Side-chain swaps in a nanobody against an HPF/RaiA family protein

The target is an HPF/RaiA family ribosome-associated protein from a Planctomycetota bacterium.

Target sequence: MHIQFNTDSSIEGRDTLFASFRPDIEKTLERFSEHLTRLEIHVSDVNGDKKADDDVHCTLEARREGKKPNVVTNQAANPRQAVLGAVDKLKRSLESDLGRERDKARR

Starting nanobody, numbered sequentially along the chain: DVQLVESGGGLVNPGGSLRLSCAASGRTSSIQLTGWFRQAPGKEREFVVAIIRTIIFKDAVSLEGRFTISRDNAKNTVYLQINSLRPEDTAVYYCASIGGDVSGYYDDEDEYDYWGQGTLVTVSS

Structure prediction before any mutation:
Amino acid sequence: MHIQFNTDSSIEGRDTLFASFRPDIEKTLERFSEHLTRLEIHVSDVNGDKKADDDVHCTLEARREGKKPNVVTNQAANPRQAVLGAVDKLKRSLESDLGRERDKARR
Amino acid sequence: DVQLVESGGGLVNPGGSLRLSCAASGRTSSIQLTGWFRQAPGKEREFVVAIIRTIIFKDAVSLEGRFTISRDNAKNTVYLQINSLRPEDTAVYYCASIGGDVSGYYDDEDEYDYWGQGTLVTVSS
């Protein structure tokens, strides 16, 4: 699974930030690693002003071979909360998708 | 509640261009994703393109680079620029939005909370 992490110019310390929560992302998605080919993470400040009430927005795009991309959004007070909350939502979406695919195959 | 109103449809010659508008009103701060769908006569409604902030989601096969989506935050309006119009582009074009967190597939119409009434685009043959 390839993970691409992107931030806008309002988010400082991109490489250090990603390193701090990459292990948690990989652990949370470990059982899906055979299905996921790519995970794109976009983090931005909703207001674009670091002095305003910071609302950090995360968009995840997850690609599986032969499937349409799955998209998840999450908003939180800081980048870590925004990203890890989005990853948890992706996990739940993938569990639902794989459950439906299994049910369809058992017809 | 959120209301979406499409405009900009009409009759055009092949090779022409149109810009459709999707104006949002009401609780617009809750909108996370806006997308465009279209329904040609006798066909199922199909996804065209969507936008979250500056990130554009499109079906590469169906778009061929002729459809461009953009957003004007000051006007709470999303635009769909359609270039090089063809007779097969004749359809009712709908804008739709998701009013909470997005989790799923942006091309699934069941994921969308709010829908406009549609605007008719007719490309003469």

Every structure and binding effect described here is predicted by computation, not measured.

1. What happens when the binder takes F57I in CDR2 and Y105W in CDR3? Result: Predicted binding is essentially unchanged, and the starting design remains the running best. Ile57 rests against target Val71 as Phe57 does, so either hydrocarbon side chain can cover it. Trp105 keeps the tyrosine's hydrogen bond to target Asp97 but trades packing with Lys68, Pro69, Asn70 and Asp97 for contact with Ser96. Binder Gln32 also loses its hydrogen bond to target His57.

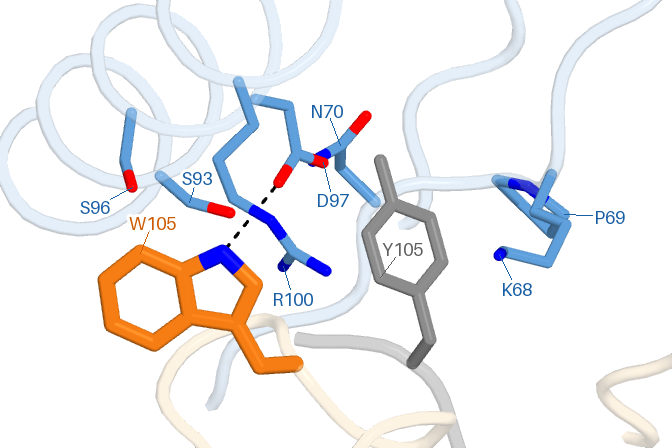
Y105W near target Lys68, Ser96 and Asp97, with the old side chain gray, the new one orange and target residues blue. The close-ups each come from a single predicted structure, whose polar contacts are dashed; the text counts only contacts that most of the models share.

2. How does the CDR3 pair G104N and Y105L fare? Result: The variant comes out level in the prediction and is not kept. The pose shifts, and Leu105 finds no lasting contact. Position 104 gives up its backbone hydrogen bond with target Val71 and instead bonds to Lys68 and Asp97, while binder Tyr106 gains a bond to the backbone of target Pro69. These gains may offset the losses, which include binder Arg53's bond to target Ser44 and binder Val102's packing with Val71.

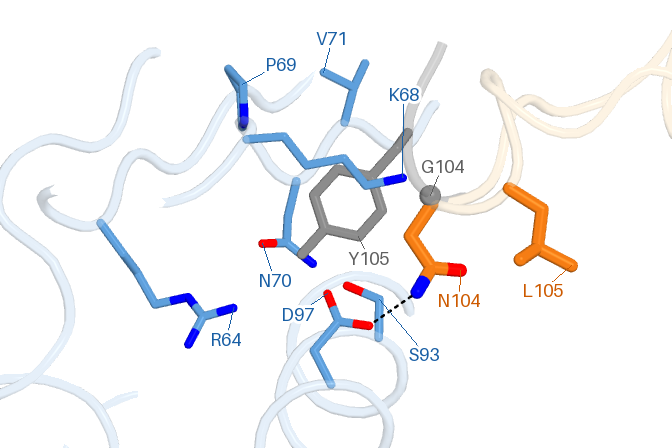
G104N and Y105L beside target Lys68, Val71 and Asp97.

3. What about two polar replacements, I55Q in CDR2 and Y105S in CDR3? Result: Predicted binding stays about the same, as does the running best. Ile55 lies against target His42 and Thr59, whereas Gln55 keeps only His42. The short Ser105 just grazes target Asp97, and binder Gln32 and Arg53 lose their hydrogen bonds. So much is shed at so little cost that the tyrosine ring at 105 seems dispensable.

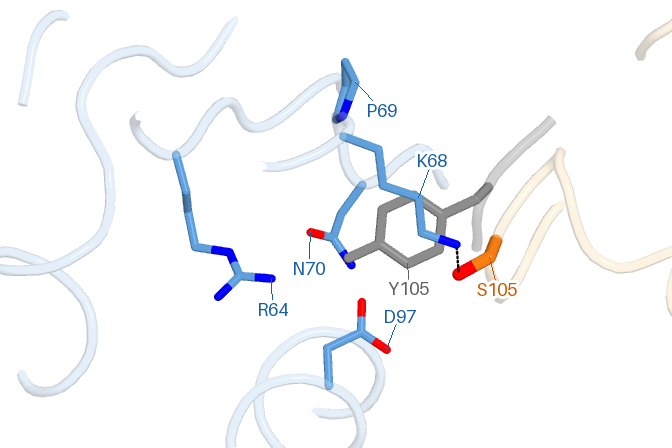
Y105S with target Lys68, Pro69, Asn70 and Asp97.

4. What do I52T in CDR2 and Y105F and Y106F in CDR3 do together? Result: This variant comes out behind in the prediction and is dropped. It has no dependable pose, so only the old contacts can guide us. Ile52 lightly brushes the target's strands, Tyr105 bonds to target Asp97, and Tyr106 leans on target Val71. The swaps make the first residue smaller and more polar and strip the hydroxyls from the other two. Any of these changes could be responsible.

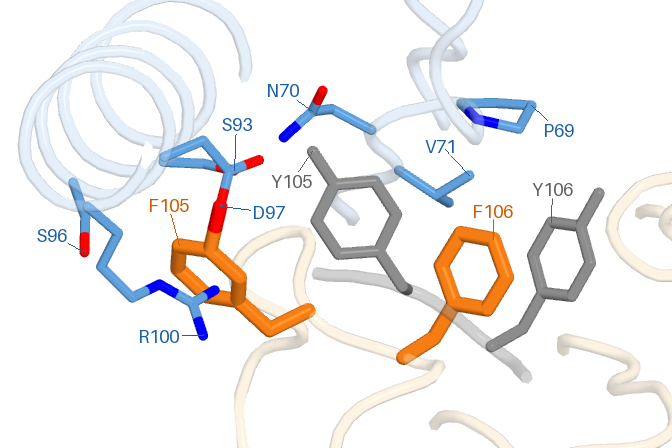
Y105F and Y106F near target Pro69, Val71 and Asp97.

5. Where does the combination of F57D, G104A and Y106T land? Result: Predicted binding is reduced, and the running best stands. The variant cannot be placed reliably on the target. All three original residues meet target Val71, the two rings through packing and Gly104 through a backbone hydrogen bond. Replacing the rings with a charged group and a small polar one plausibly spoils this nonpolar contact, though the swaps cannot be judged separately.

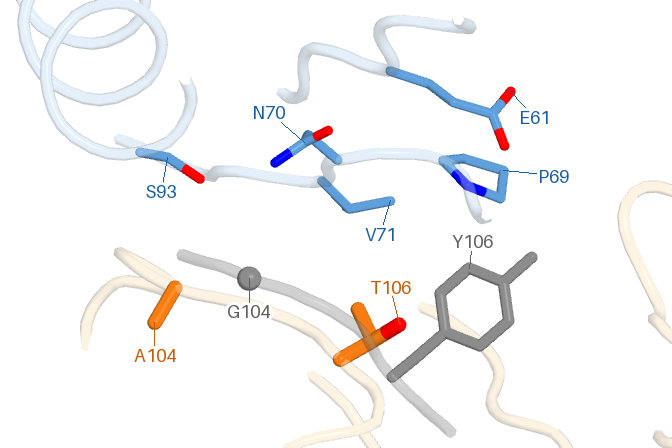
G104A and Y106T near target Pro69, Asn70 and Val71.

6. Suppose the same positions as in variant 4 take I52L, Y105N and Y106I? Result: The prediction shows no real difference, so nothing carries forward. Leu52 skims target Thr59 and Thr73, Asn105 hydrogen-bonds to target Asn70 and Asp97, and Ile106 takes over the packing against Val71. Binder Gln32 and Arg53 again lose their bonds. An amide apparently serves at 105, and at this stage a bulky aliphatic group can stand in at 106.

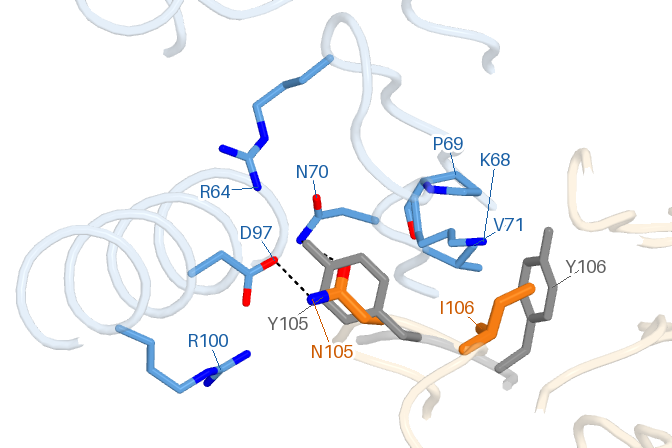
Y105N and Y106I with target Asn70, Val71 and Asp97.

7. What follows from L33M in CDR1 with V102P and D107S in CDR3? Result: Predicted binding is improved, and this variant becomes the running best. Neither residue at 33 makes a steady contact. Pro102 still sits against target Thr73 but lacks the valine's hydrogen bonds to it and its packing with Val71. Ser107 gives up a salt bridge to target Lys68. Elsewhere, binder Ile52 settles against Val71, Gly104 gains a backbone bond to target Asn70, and Arg53 bonds to target His57 as its bond to Ser44 and Gln32's to His57 disappear. Proline may stiffen the loop in a useful shape, but no single swap can claim the gain.

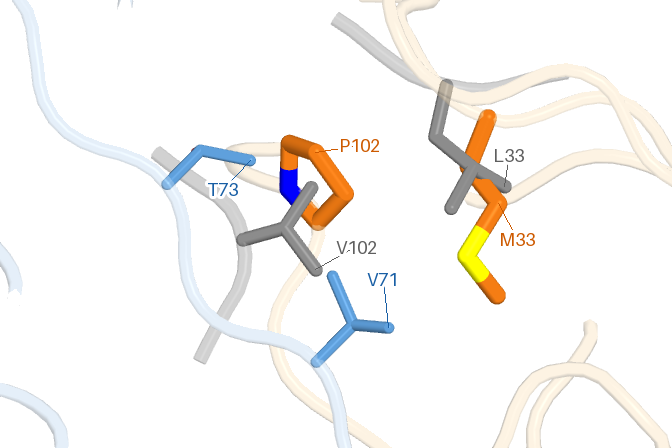
V102P and L33M with target Val71 and Thr73.

8. What does a proline do in CDR2, as I55P? Result: The variant falls far behind in the prediction and is set aside. Ile55 covers target His42 and Thr59, and with proline no trustworthy pose emerges. Since glutamine is tolerated here in variant 3, the likely trouble is proline's shorter reach or its constraint on the backbone.

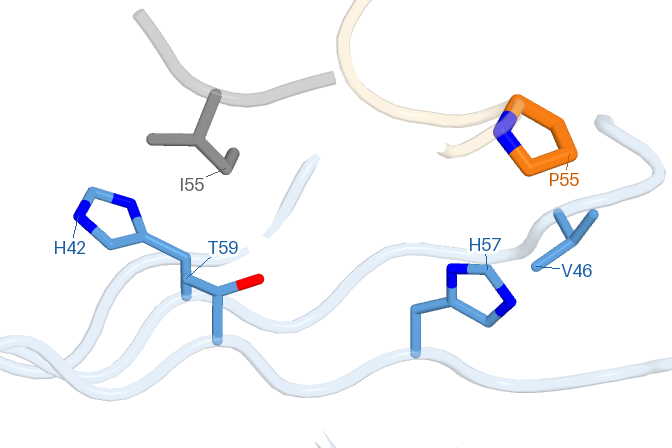
I55P laid onto the earlier design's pose, near target His42 and Thr59.

9. How does the binder respond to I52A alone? Result: Predicted binding is sharply reduced, so Ile52 stays. In the running best it touches target Val71, while the alanine variant has no well-defined pose. Leucine passes in variant 6 and threonine belongs to a losing set, which suggests a need for hydrophobic bulk, perhaps to support the loop as much as to meet the target.

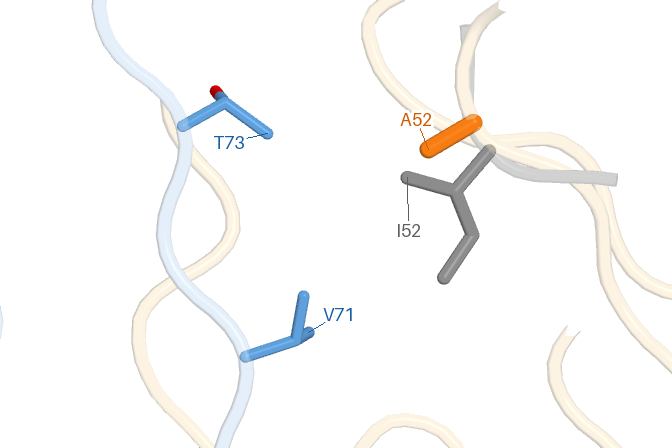
I52A near target Val71 and Thr73.

10. What comes of the CDR2 swaps R53E and K58R? Result: The pair comes out ahead in the prediction and is carried forward. Arg53 hydrogen-bonds to target His57 and Gln75. Glu53 bonds to Ser44 and His57 instead and still lies against the histidine. A carboxylate is a natural partner for these hydroxyl and imidazole donors. Binder Pro102 gains a backbone bond with target Thr73, while Ile52 eases off Val71. Position 58 has no stable contact before or after, so Glu53 is the likelier cause, though it is not tested alone.

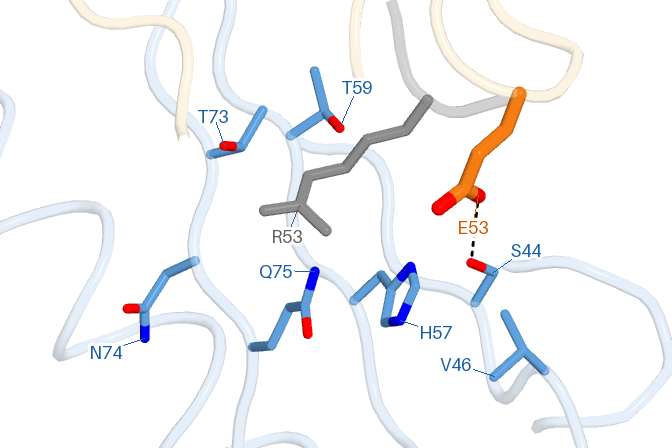
R53E among target Ser44, His57 and Gln75.

11. And what of I52L by itself? Result: Predicted binding is about unchanged, and the running best keeps isoleucine. Both side chains make only glancing contact with target Thr59 and Thr73, and leucine no longer brushes Val71. Hydrogen bonds from binder Pro102, Gly104 and Tyr105 drop away with little effect. This fits the idea that bulk matters more at 52 than exact branching.

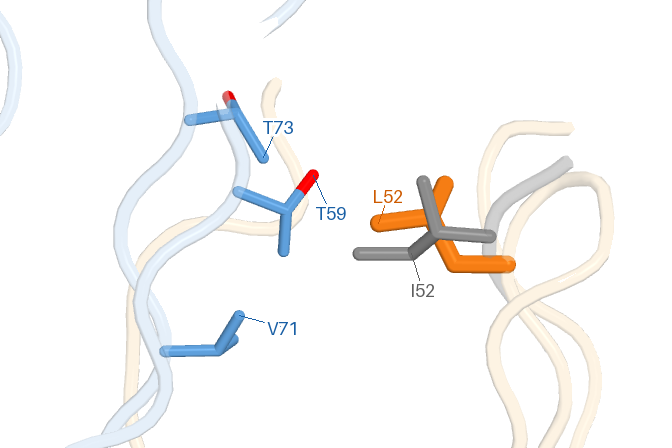
I52L beside target Thr59, Val71 and Thr73.

12. What is the effect of G99T, early in CDR3? Result: Predicted binding is improved, giving a new running best. Neither glycine nor threonine holds a contact with the target, so the effect is presumably indirect, perhaps through a less flexible loop. In CDR2, Phe57 now also meets target Thr59, Arg58 makes a backbone hydrogen bond to target Arg63, and Asp59 forms a salt bridge with that arginine. Binder Pro102, Gly104 and Tyr105 lose the same bonds as in variant 11.

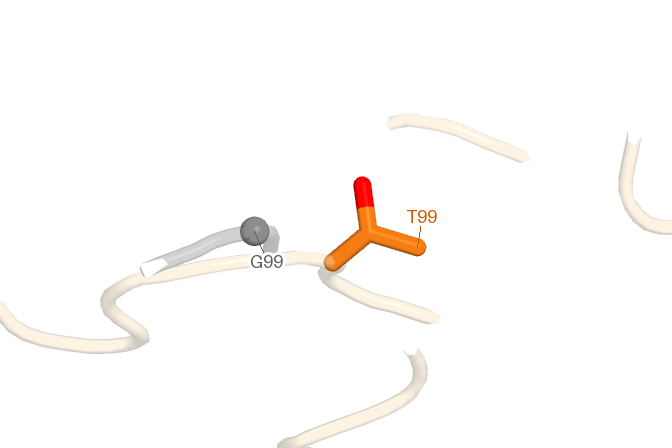
G99T, with no target residue close enough to be drawn.

13. How does Y105Q compare? Result: Glutamine comes out ahead in the prediction and joins the running best. It keeps the hydrogen bond to target Asp97 and the packing with Lys68 and Asp97, while releasing Pro69 and Asn70. Binder Tyr106 now reaches Asn70, Met33 meets target Val71, and Pro102 regains its backbone bond with Thr73. In exchange, binder Ser103 loses its hydrogen bonds and Asp108 its salt bridge to Lys68. A slim, flexible amide may satisfy Asp97 while letting its neighbours settle, with a reach that serine and asparagine lack.

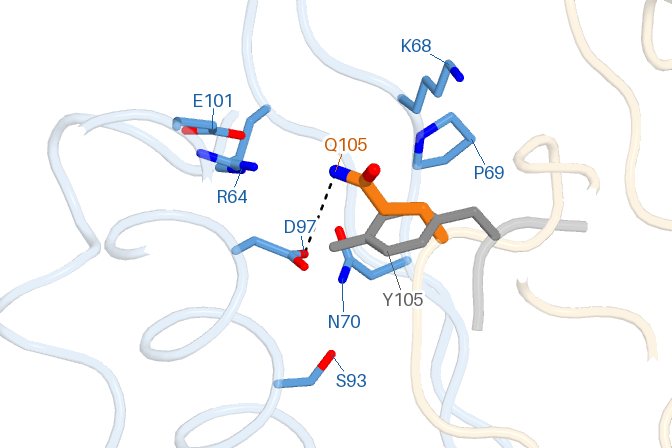
Y105Q with target Lys68, Asn70 and Asp97.

14. What if I52L is paired with D59W in CDR2? Result: Predicted binding is reduced, and neither swap is adopted. Leu52 again only skims the target. Trp59 lies along target Lys67, Lys68 and Pro69 but cannot replace the aspartate's salt bridge to Arg63. Binder Pro102 loses its backbone bond, and Gln105 and Tyr106 lose some packing. Because I52L alone is neutral in an earlier background, D59W is the probable cause, with new surface contact failing to repay a lost charge pair.

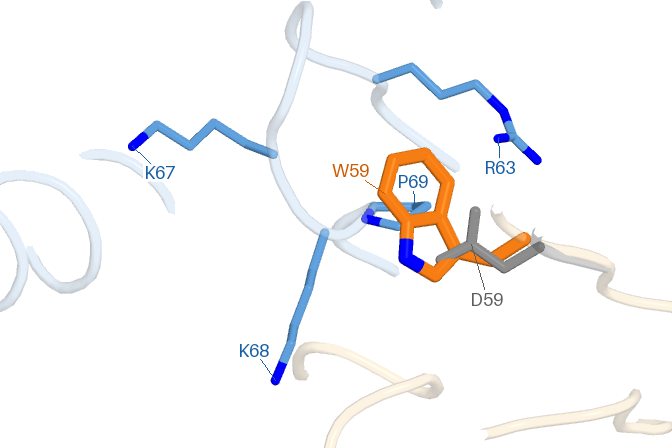
D59W near target Arg63, Lys67, Lys68 and Pro69.

15. What does F57D do on its own? Result: It comes out far behind in the prediction, and Phe57 remains. The ring spans target Thr59, Glu61 and Val71, whereas the aspartate variant yields no credible pose. Aspartate would remove nonpolar cover from Val71 and put a negative charge near Glu61. That could also account for the setback in variant 5.

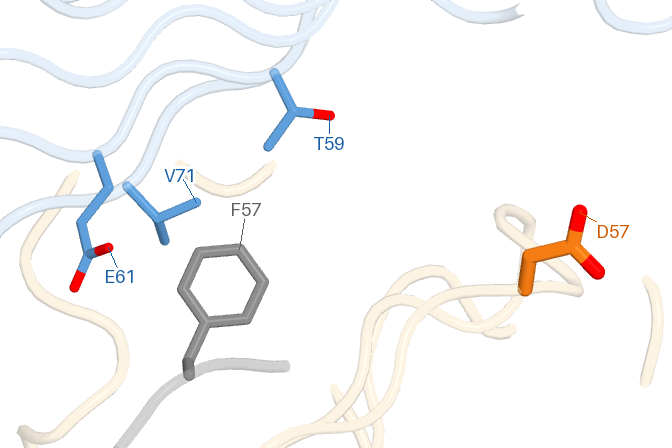
F57D laid onto the earlier design's pose, with target Thr59, Glu61 and Val71.

16. How does the CDR3 swap Y106R turn out? Result: Predicted binding is greatly reduced, so the tyrosine is retained. By now Tyr106 hydrogen-bonds to target Glu61 and Arg63, nestles against Glu61, Pro69, Asn70 and Val71, and shares a backbone bond with Pro69. With arginine, the pose is uncertain. It might pair with Glu61, but it would also bring positive charge near Arg63 and, unlike tyrosine or the isoleucine of variant 6, offer Val71 no compact nonpolar surface.

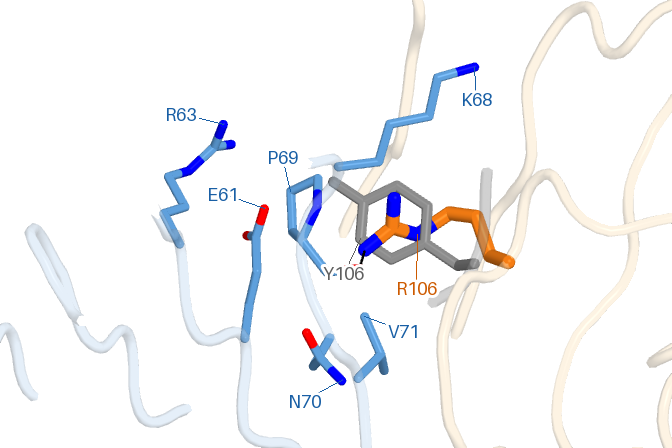
Y106R among target Glu61, Arg63, Pro69 and Val71.

17. What happens when E53D shortens the acid in CDR2? Result: The two designs are about even in the prediction, and Glu53 stays. Glutamate hydrogen-bonds to target His57, while aspartate, one carbon shorter, only just reaches it. That particular bond therefore seems to contribute little, although the shared negative charge may still matter.

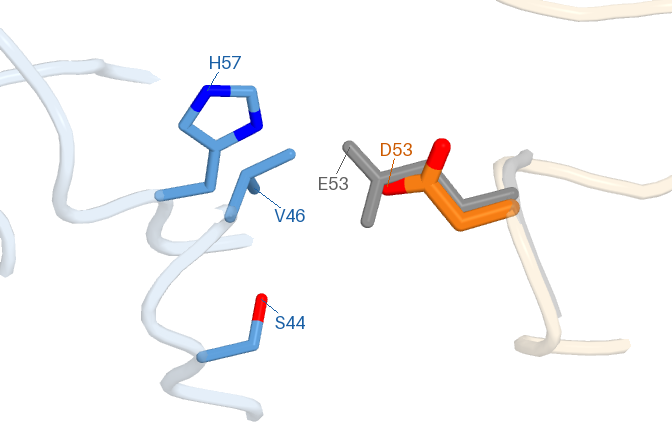
E53D near target Ser44, Val46 and His57.

18. What does adding a hydroxyl through F57Y do? Result: Predicted binding is reduced by a wide margin, and the swap is discarded. Phe57 fits against target Thr59, Glu61 and Val71, but the tyrosine variant cannot be positioned with confidence. The hydroxyl may crowd the site or be buried without a partner. With isoleucine tolerated earlier and aspartate disfavored, this position appears to prefer pure hydrocarbon.

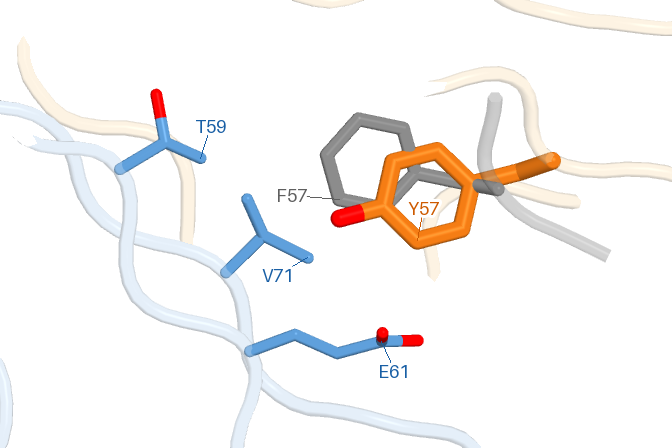
F57Y with target Thr59, Glu61 and Val71.

The best design overall is variant 13, which carries L33M, R53E, K58R, G99T, V102P, Y105Q and D107S. It comes out far ahead of the start in the prediction, with a confidently modelled interface.

Final sequence: DVQLVESGGGLVNPGGSLRLSCAASGRTSSIQMTGWFRQAPGKEREFVVAIIETIIFRDAVSLEGRFTISRDNAKNTVYLQINSLRPEDTAVYYCASITGDPSGQYSDEDEYDYWGQGTLVTVSS

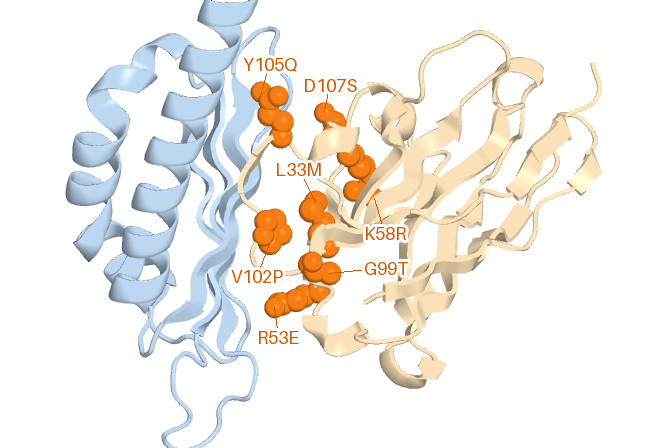
The whole final complex, with the target pale blue, the binder pale orange and the side chains that differ from the start as orange spheres.

What does this target want from a binder? The predictions favor nonpolar cover for its exposed strands, centered on target Val71. Binder Phe57 and Tyr106 supply that cover along with Met33, while Ile55 covers target His42 and Thr59, and position 52 needs a bulky aliphatic side chain in support. CDR3 runs along the target's backbone, with binder Pro102, Gly104 and Tyr106 bonding to Thr73, Val71 and Pro69 respectively. Threonine is favored over glycine at binder position 99, despite making no steady contact.

Around this center, the predictions favor matched polar partners: binder Asp59 for target Arg63, Asp101 for Lys89, Gln105 for Asp97, the Tyr106 hydroxyl for Glu61 and Arg63, and an acid at 53 near His57. Position 105 accepts many side chains, with glutamine doing best. In the binder, the predictions argue against alanine at 52, proline at 55, a charge or hydroxyl at 57, arginine at 106 and, less certainly, trading the acid at 59 for a large ring.